The target is a hemerythrin domain-containing protein from a Nitrospinota bacterium, possibly one domain of a larger chain. The site brings together its two ends and nearby stretches of helix, and the binder is an antibody Fv.

Target sequence: MKRSQELIRFSREHHPALVLARRVKLNAPGGGVFKRLAGEFPAKWKKEIAPHFAEEERSILPRLVAAGATELAERLQRDHAELRRLSTQAMGGDAAALKEFGKLIYDHIRFEERVLFPYYEKLTGLF

Starting binder: VH: EVQLVQSGAEVKKPGESLKISCKGSGYTFTDRPLHWVRQAPGQRLEWMGSIDPEDGETAYNQKFKDRFVFSLDTSVSTAYLQISSLKAEDTAVYYCARGSHDNKVYWGQGTTVTVSS VL: DIQMTQSPSSVSASVGDRVTITCSASQGIAFHLNWYQQKPGKAPKLLIYHVDNLQSGVPSRFSGSGSGTDFTLTISSLQPEDFATYYCQYNGFGIATFGGGTKLEIK

Residues are numbered sequentially along each chain, not by an antibody convention. Every structure and effect described here is computed rather than measured.

## Variant 1

Heavy-chain His101, in CDR-H3, lies against target Lys2, Arg3 and Ser4 and hydrogen-bonds to Glu121 and the Lys2 backbone. Light-chain His50, in CDR-L2, touches target Thr124 and Leu126 and bonds to the Thr124 backbone. How do His101 to Glu and His50 to Leu together look for binding?

Result: Poor; predicted binding deteriorates sharply. No reliable complex emerges. Glutamate may repel target Glu121, and leucine's side chain cannot hydrogen-bond, but either mutation could be responsible.

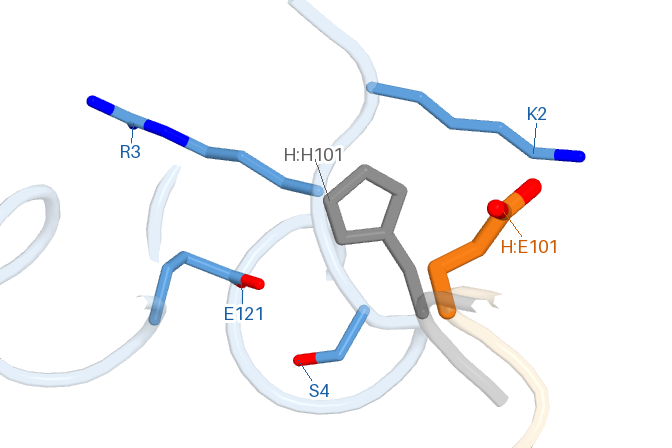
Heavy-chain His101 to Glu, overlaid on the earlier pose near target Lys2, Arg3, Ser4 and Glu121, with the old side chain gray, the new one orange and target residues blue. The close-ups each come from a single predicted structure, whose polar contacts are dashed; some don't hold up in repeat predictions, and the text doesn't count them.

## Variant 2

Heavy-chain Gly99, in CDR-H3, only grazes target Leu126 and Phe127. Would Gly99 to Lys make the antibody bind any differently?

Result: Yes, far more weakly in the prediction. The binding arrangement becomes uncertain. A long, charged side chain probably crowds the space that the target's tail needs.

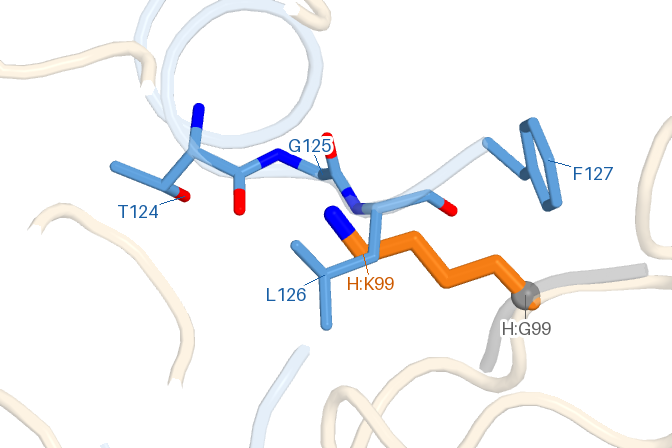
Heavy-chain Gly99 to Lys, overlaid on the earlier pose beside target Leu126 and Phe127.

## Variant 3

Light-chain Asn91, in CDR-L3, touches target Phe127 and hydrogen-bonds to its backbone. Is Asn91 to Lys, combined with heavy-chain His101 to Asn beside the target's N-terminus, better, worse or a tie?

Result: Better, as predicted, and both mutations are kept. Asn101 gives up the Glu121 bond but hydrogen-bonds to the target backbone at Arg3 and, through its own backbone, at Gln5. Lys91 bonds to the target Gly125 backbone and rests against Leu126 and Phe127. Heavy-chain Arg32 gains contacts with target Met1 and Lys2. Both ends of the target may be held better, though the credit cannot be divided.

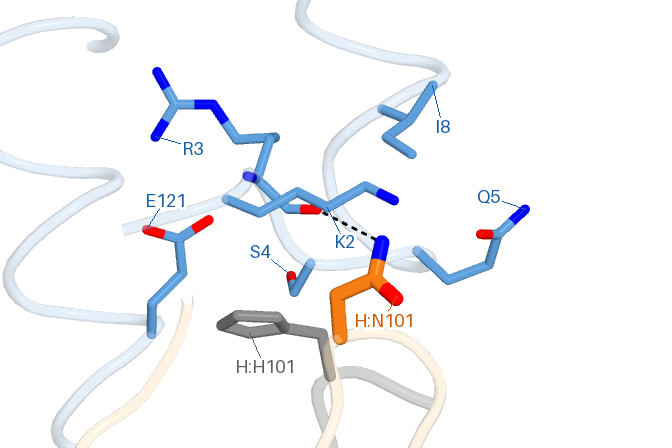
Heavy-chain His101 to Asn, with target Lys2 through Gln5, Ile8 and Glu121.

## Variant 4

Light-chain Gly94, in CDR-L3, has no lasting contact with the target. Does Gly94 to Asp weaken or strengthen the antibody's grip?

Result: It strengthens the predicted grip, and this becomes the best design so far. Asp94 makes no lasting contact either. However, light-chain Tyr36 and Gln89 now hydrogen-bond to the target Phe127 backbone, and heavy-chain Asn103 meets target Leu126. Replacing a flexible glycine may settle the loop and help seat the tail.

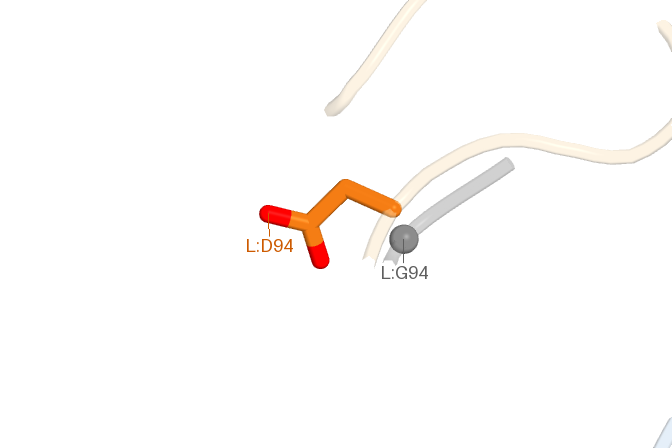
Light-chain Gly94 to Asp, with no target residue near enough to draw.

## Variant 5

Heavy-chain Asn103, in CDR-H3, rests against target Leu126. Does Asn103 to Leu do anything to binding?

Result: Yes, it weakens predicted binding. Leu103 still touches Leu126, but light-chain Lys91 loses its bond to target Gly125. The bulkier side chain may nudge the tail out of position.

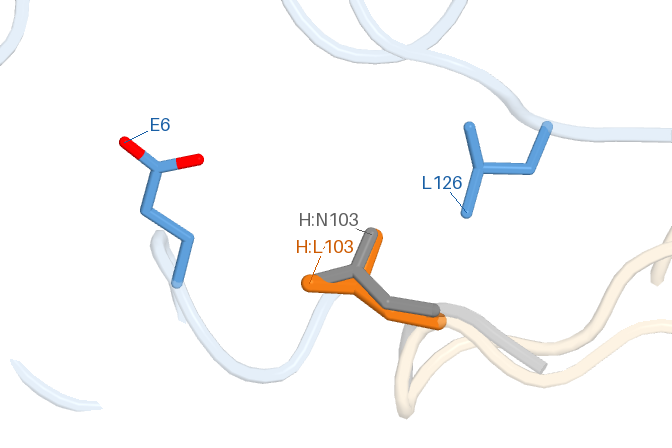
Heavy-chain Asn103 to Leu, with target Glu6 and Leu126.

## Variant 6

Heavy-chain Arg32, in CDR-H1, touches target Met1 and bonds to the Lys2 backbone. Heavy-chain Val105, in CDR-H3, sits against target Leu126 and Phe127. With Arg32 to Gln and Val105 to Tyr, is the binder tighter or looser than the best design so far?

Result: Predicted to be much looser, with no dependable binding position. Glutamine may fall short of the N-terminus, or tyrosine may overfill the tail's pocket; the pair does not reveal which.

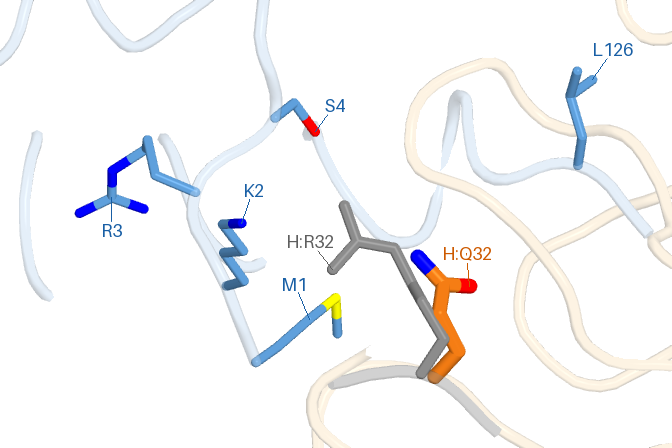
Heavy-chain Arg32 to Gln, overlaid on the earlier pose near target Met1 through Ser4 and Leu126.

## Variant 7

Heavy-chain Glu54, in CDR-H2, hydrogen-bonds to the backbone of target Met1. How does Glu54 to Leu look for binding?

Result: Unfavorable; predicted binding declines. Leu54 merely brushes Met1. Heavy-chain Arg32 also loses Met1, and light-chain Gln89 loses its bond to target Phe127. A carboxylate probably suits the target's free amino end better than a hydrocarbon does.

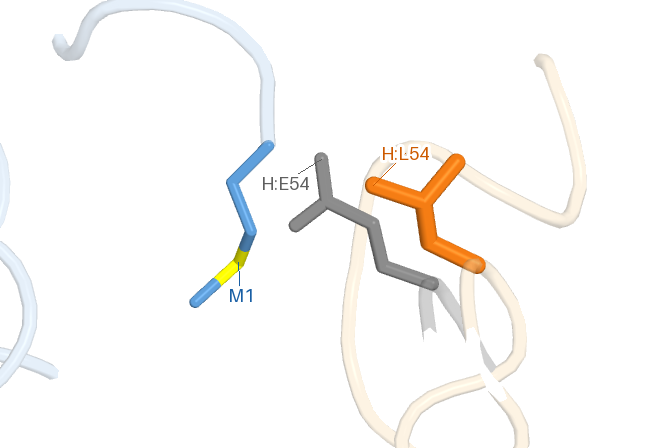
Heavy-chain Glu54 to Leu, beside target Met1.

## Variant 8

Light-chain Phe31, in CDR-L1, covers target Arg63, Leu123 and Thr124, while light-chain framework residue Tyr49 touches target Leu126. Would Phe31 to Asn with Tyr49 to Phe change how the antibody binds?

Result: Yes, it is expected to bind far more weakly, and no trustworthy complex forms. Losing the ring at position 31 is the larger chemical change, but the missing tyrosine hydroxyl could also matter.

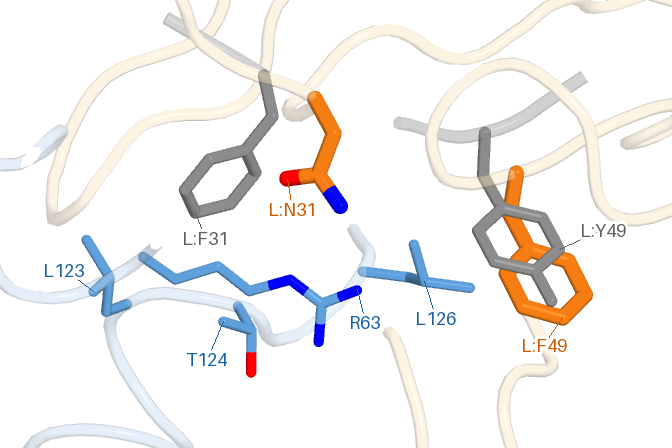
Light-chain Phe31 to Asn and Tyr49 to Phe, with target Arg63, Leu123, Thr124 and Leu126.

## Variant 9

Heavy-chain Thr30, in CDR-H1, skims target Met1. Is Thr30 to Ile, paired with light-chain Phe31 to Lys at the Arg63 patch, better, worse or a tie?

Result: Worse, by prediction. Neither new residue holds a contact. Heavy-chain Asp52 gains a salt bridge to target Lys122, but heavy-chain Asp31 loses target Lys2 and light-chain Ala30 loses target Ala66. Lysine may be unwelcome beside the positive Arg63, though its effect is not isolated.

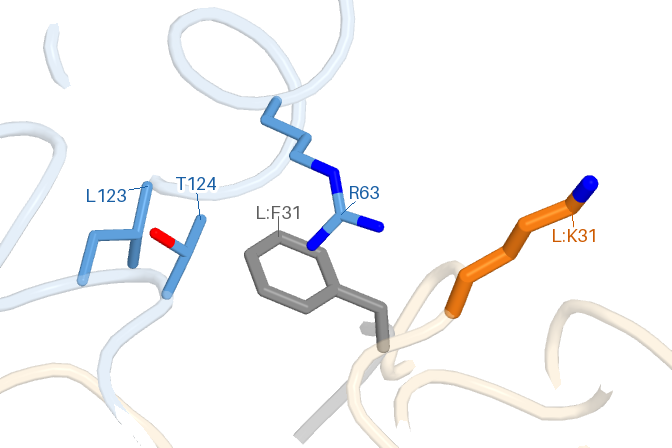
Light-chain Phe31 to Lys, with target Arg63, Leu123 and Thr124.

## Variant 10

Light-chain Gln89, in CDR-L3, hydrogen-bonds to the target Phe127 backbone. Does Gln89 to Trp weaken or strengthen the grip?

Result: It weakens the modelled grip. Trp89 touches Phe127 without bonding to it. Light-chain Tyr36 loses its bond there too, and heavy-chain Trp47 and Asn103 lose contact with the tail. The large ring seems to displace the tail from its polar partners.

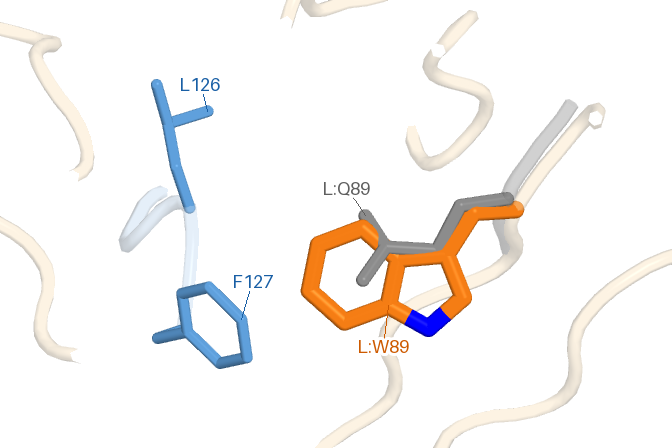
Light-chain Gln89 to Trp, beside target Leu126 and Phe127.

## Variant 11

Heavy-chain Asp31, in CDR-H1, lies against target Lys2. Does Asp31 to Ser, together with light-chain Phe31 to Leu over target Arg63, Leu123 and Thr124, affect binding?

Result: Yes, predicted binding weakens greatly. Ser31 only grazes target Met1, and Leu31 only grazes Arg63. Heavy-chain Arg32 lets go of the N-terminus, and new bonds to target Lys122 do not compensate. Leucine may lack the ring's breadth, and serine removes a charge complementary to Lys2; either could contribute.

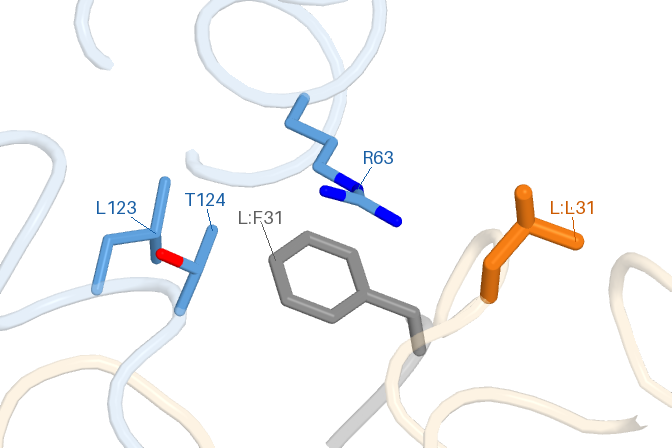
Light-chain Phe31 to Leu, with target Arg63, Leu123 and Thr124.

## Variant 12

Heavy-chain Asn101 touches target Lys2 and bonds to the backbone at Arg3 and Gln5. With Asn101 to Arg, plus light-chain Phe31 to Gly at the Arg63 patch, is the binder tighter or looser?

Result: Far looser in the prediction. Arg101 loses those bonds and only skims Arg3 through Gln5, while Gly31 holds no contact. Arginine is plausibly too long and too positive for this basic segment, but losing the ring confounds the comparison.

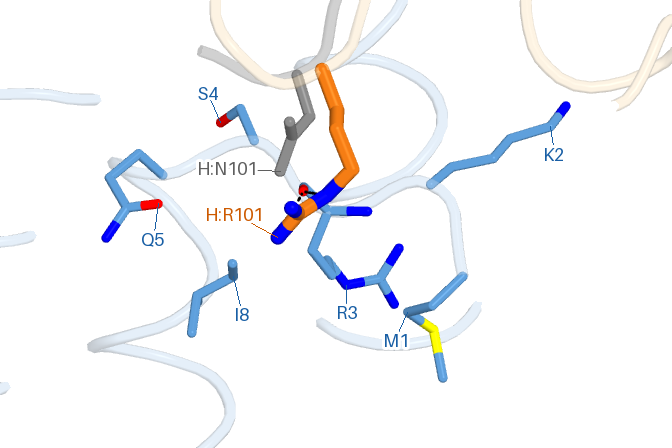
Heavy-chain Asn101 to Arg, with target Met1 through Gln5 and Ile8.

## Variant 13

Light-chain Lys91 bonds to the target Gly125 backbone and touches Phe127. How does Lys91 to Phe look for binding?

Result: Poor; predicted binding falls steeply. Phe91 lies against Gly125, Leu126 and Phe127 but makes no hydrogen bond. This position apparently needs a donor, and perhaps a positive charge near the C-terminus, more than added nonpolar surface.

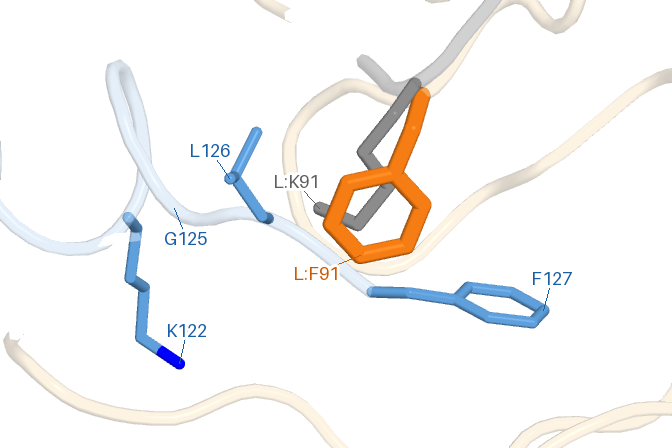
Light-chain Lys91 to Phe, with target Lys122 and Gly125 through Phe127.

## Variant 14

Light-chain His32, in CDR-L1, originally bonded to the target Leu123 backbone, but in the best design so far it simply rests against that residue. Would His32 to Leu make the antibody bind any differently?

Result: Yes, it is predicted to bind more strongly, and the mutation is kept. Leu32 touches the same Leu123. With no hydrogen bond to sacrifice, a nonpolar side chain is probably the better neighbor.

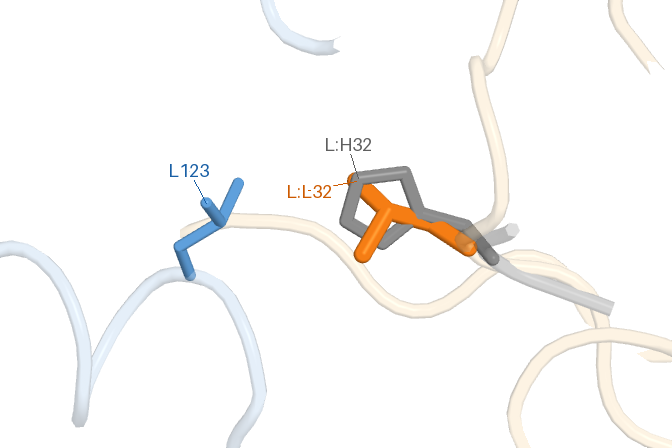
Light-chain His32 to Leu, beside target Leu123.

## What the predictions favor

The best design overall is variant 14, carrying heavy-chain His101 to Asn and light-chain His32 to Leu, Asn91 to Lys and Gly94 to Asp. Its predicted binding is far better than the starting binder's, and its interface is modelled with confidence.

Final binder: VH: EVQLVQSGAEVKKPGESLKISCKGSGYTFTDRPLHWVRQAPGQRLEWMGSIDPEDGETAYNQKFKDRFVFSLDTSVSTAYLQISSLKAEDTAVYYCARGSNDNKVYWGQGTTVTVSS VL: DIQMTQSPSSVSASVGDRVTITCSASQGIAFLLNWYQQKPGKAPKLLIYHVDNLQSGVPSRFSGSGSGTDFTLTISSLQPEDFATYYCQYKGFDIATFGGGTKLEIK

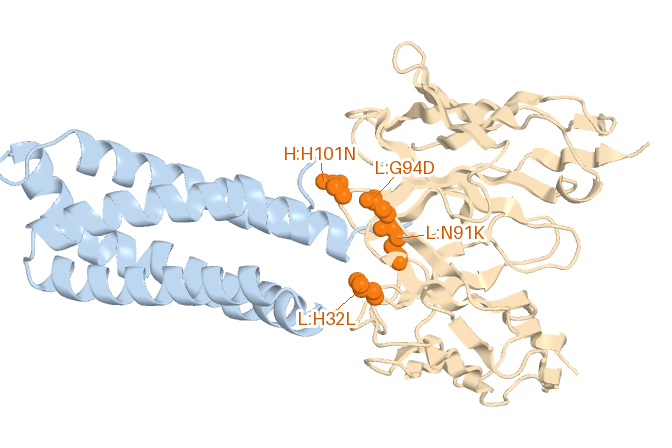
The whole final complex, with the target pale blue, the binder pale orange and side chains that differ from the start as orange spheres.

The predictions favor a pocket between the antibody chains for the target's tail. Heavy-chain His35, Val37, Trp47 and Val105 and light-chain Ala96 and Phe98 surround target Phe127. Light-chain Tyr36, His50, Gln89 and Lys91 supply hydrogen bonds to the tail's backbone. Glycine is preferred to lysine at heavy-chain 99, and asparagine to leucine at 103. Away from the contact surface, aspartate at light-chain 94 seems to help indirectly.

At the target's N-terminus, they favor polar partners: heavy-chain Glu54 for Met1, Asp31 and Arg32 for Lys2, and a compact Asn101 along the backbone. Only Glu54 is tested alone.

Around target Leu123, they favor nonpolar cover from light-chain Leu32 and Phe31. Every variant replacing Phe31 fares worse, although each carries a second mutation.

Above all, the predictions argue against crowding the tail's pocket or trading a hydrogen bond to the target's backbone for hydrophobic bulk.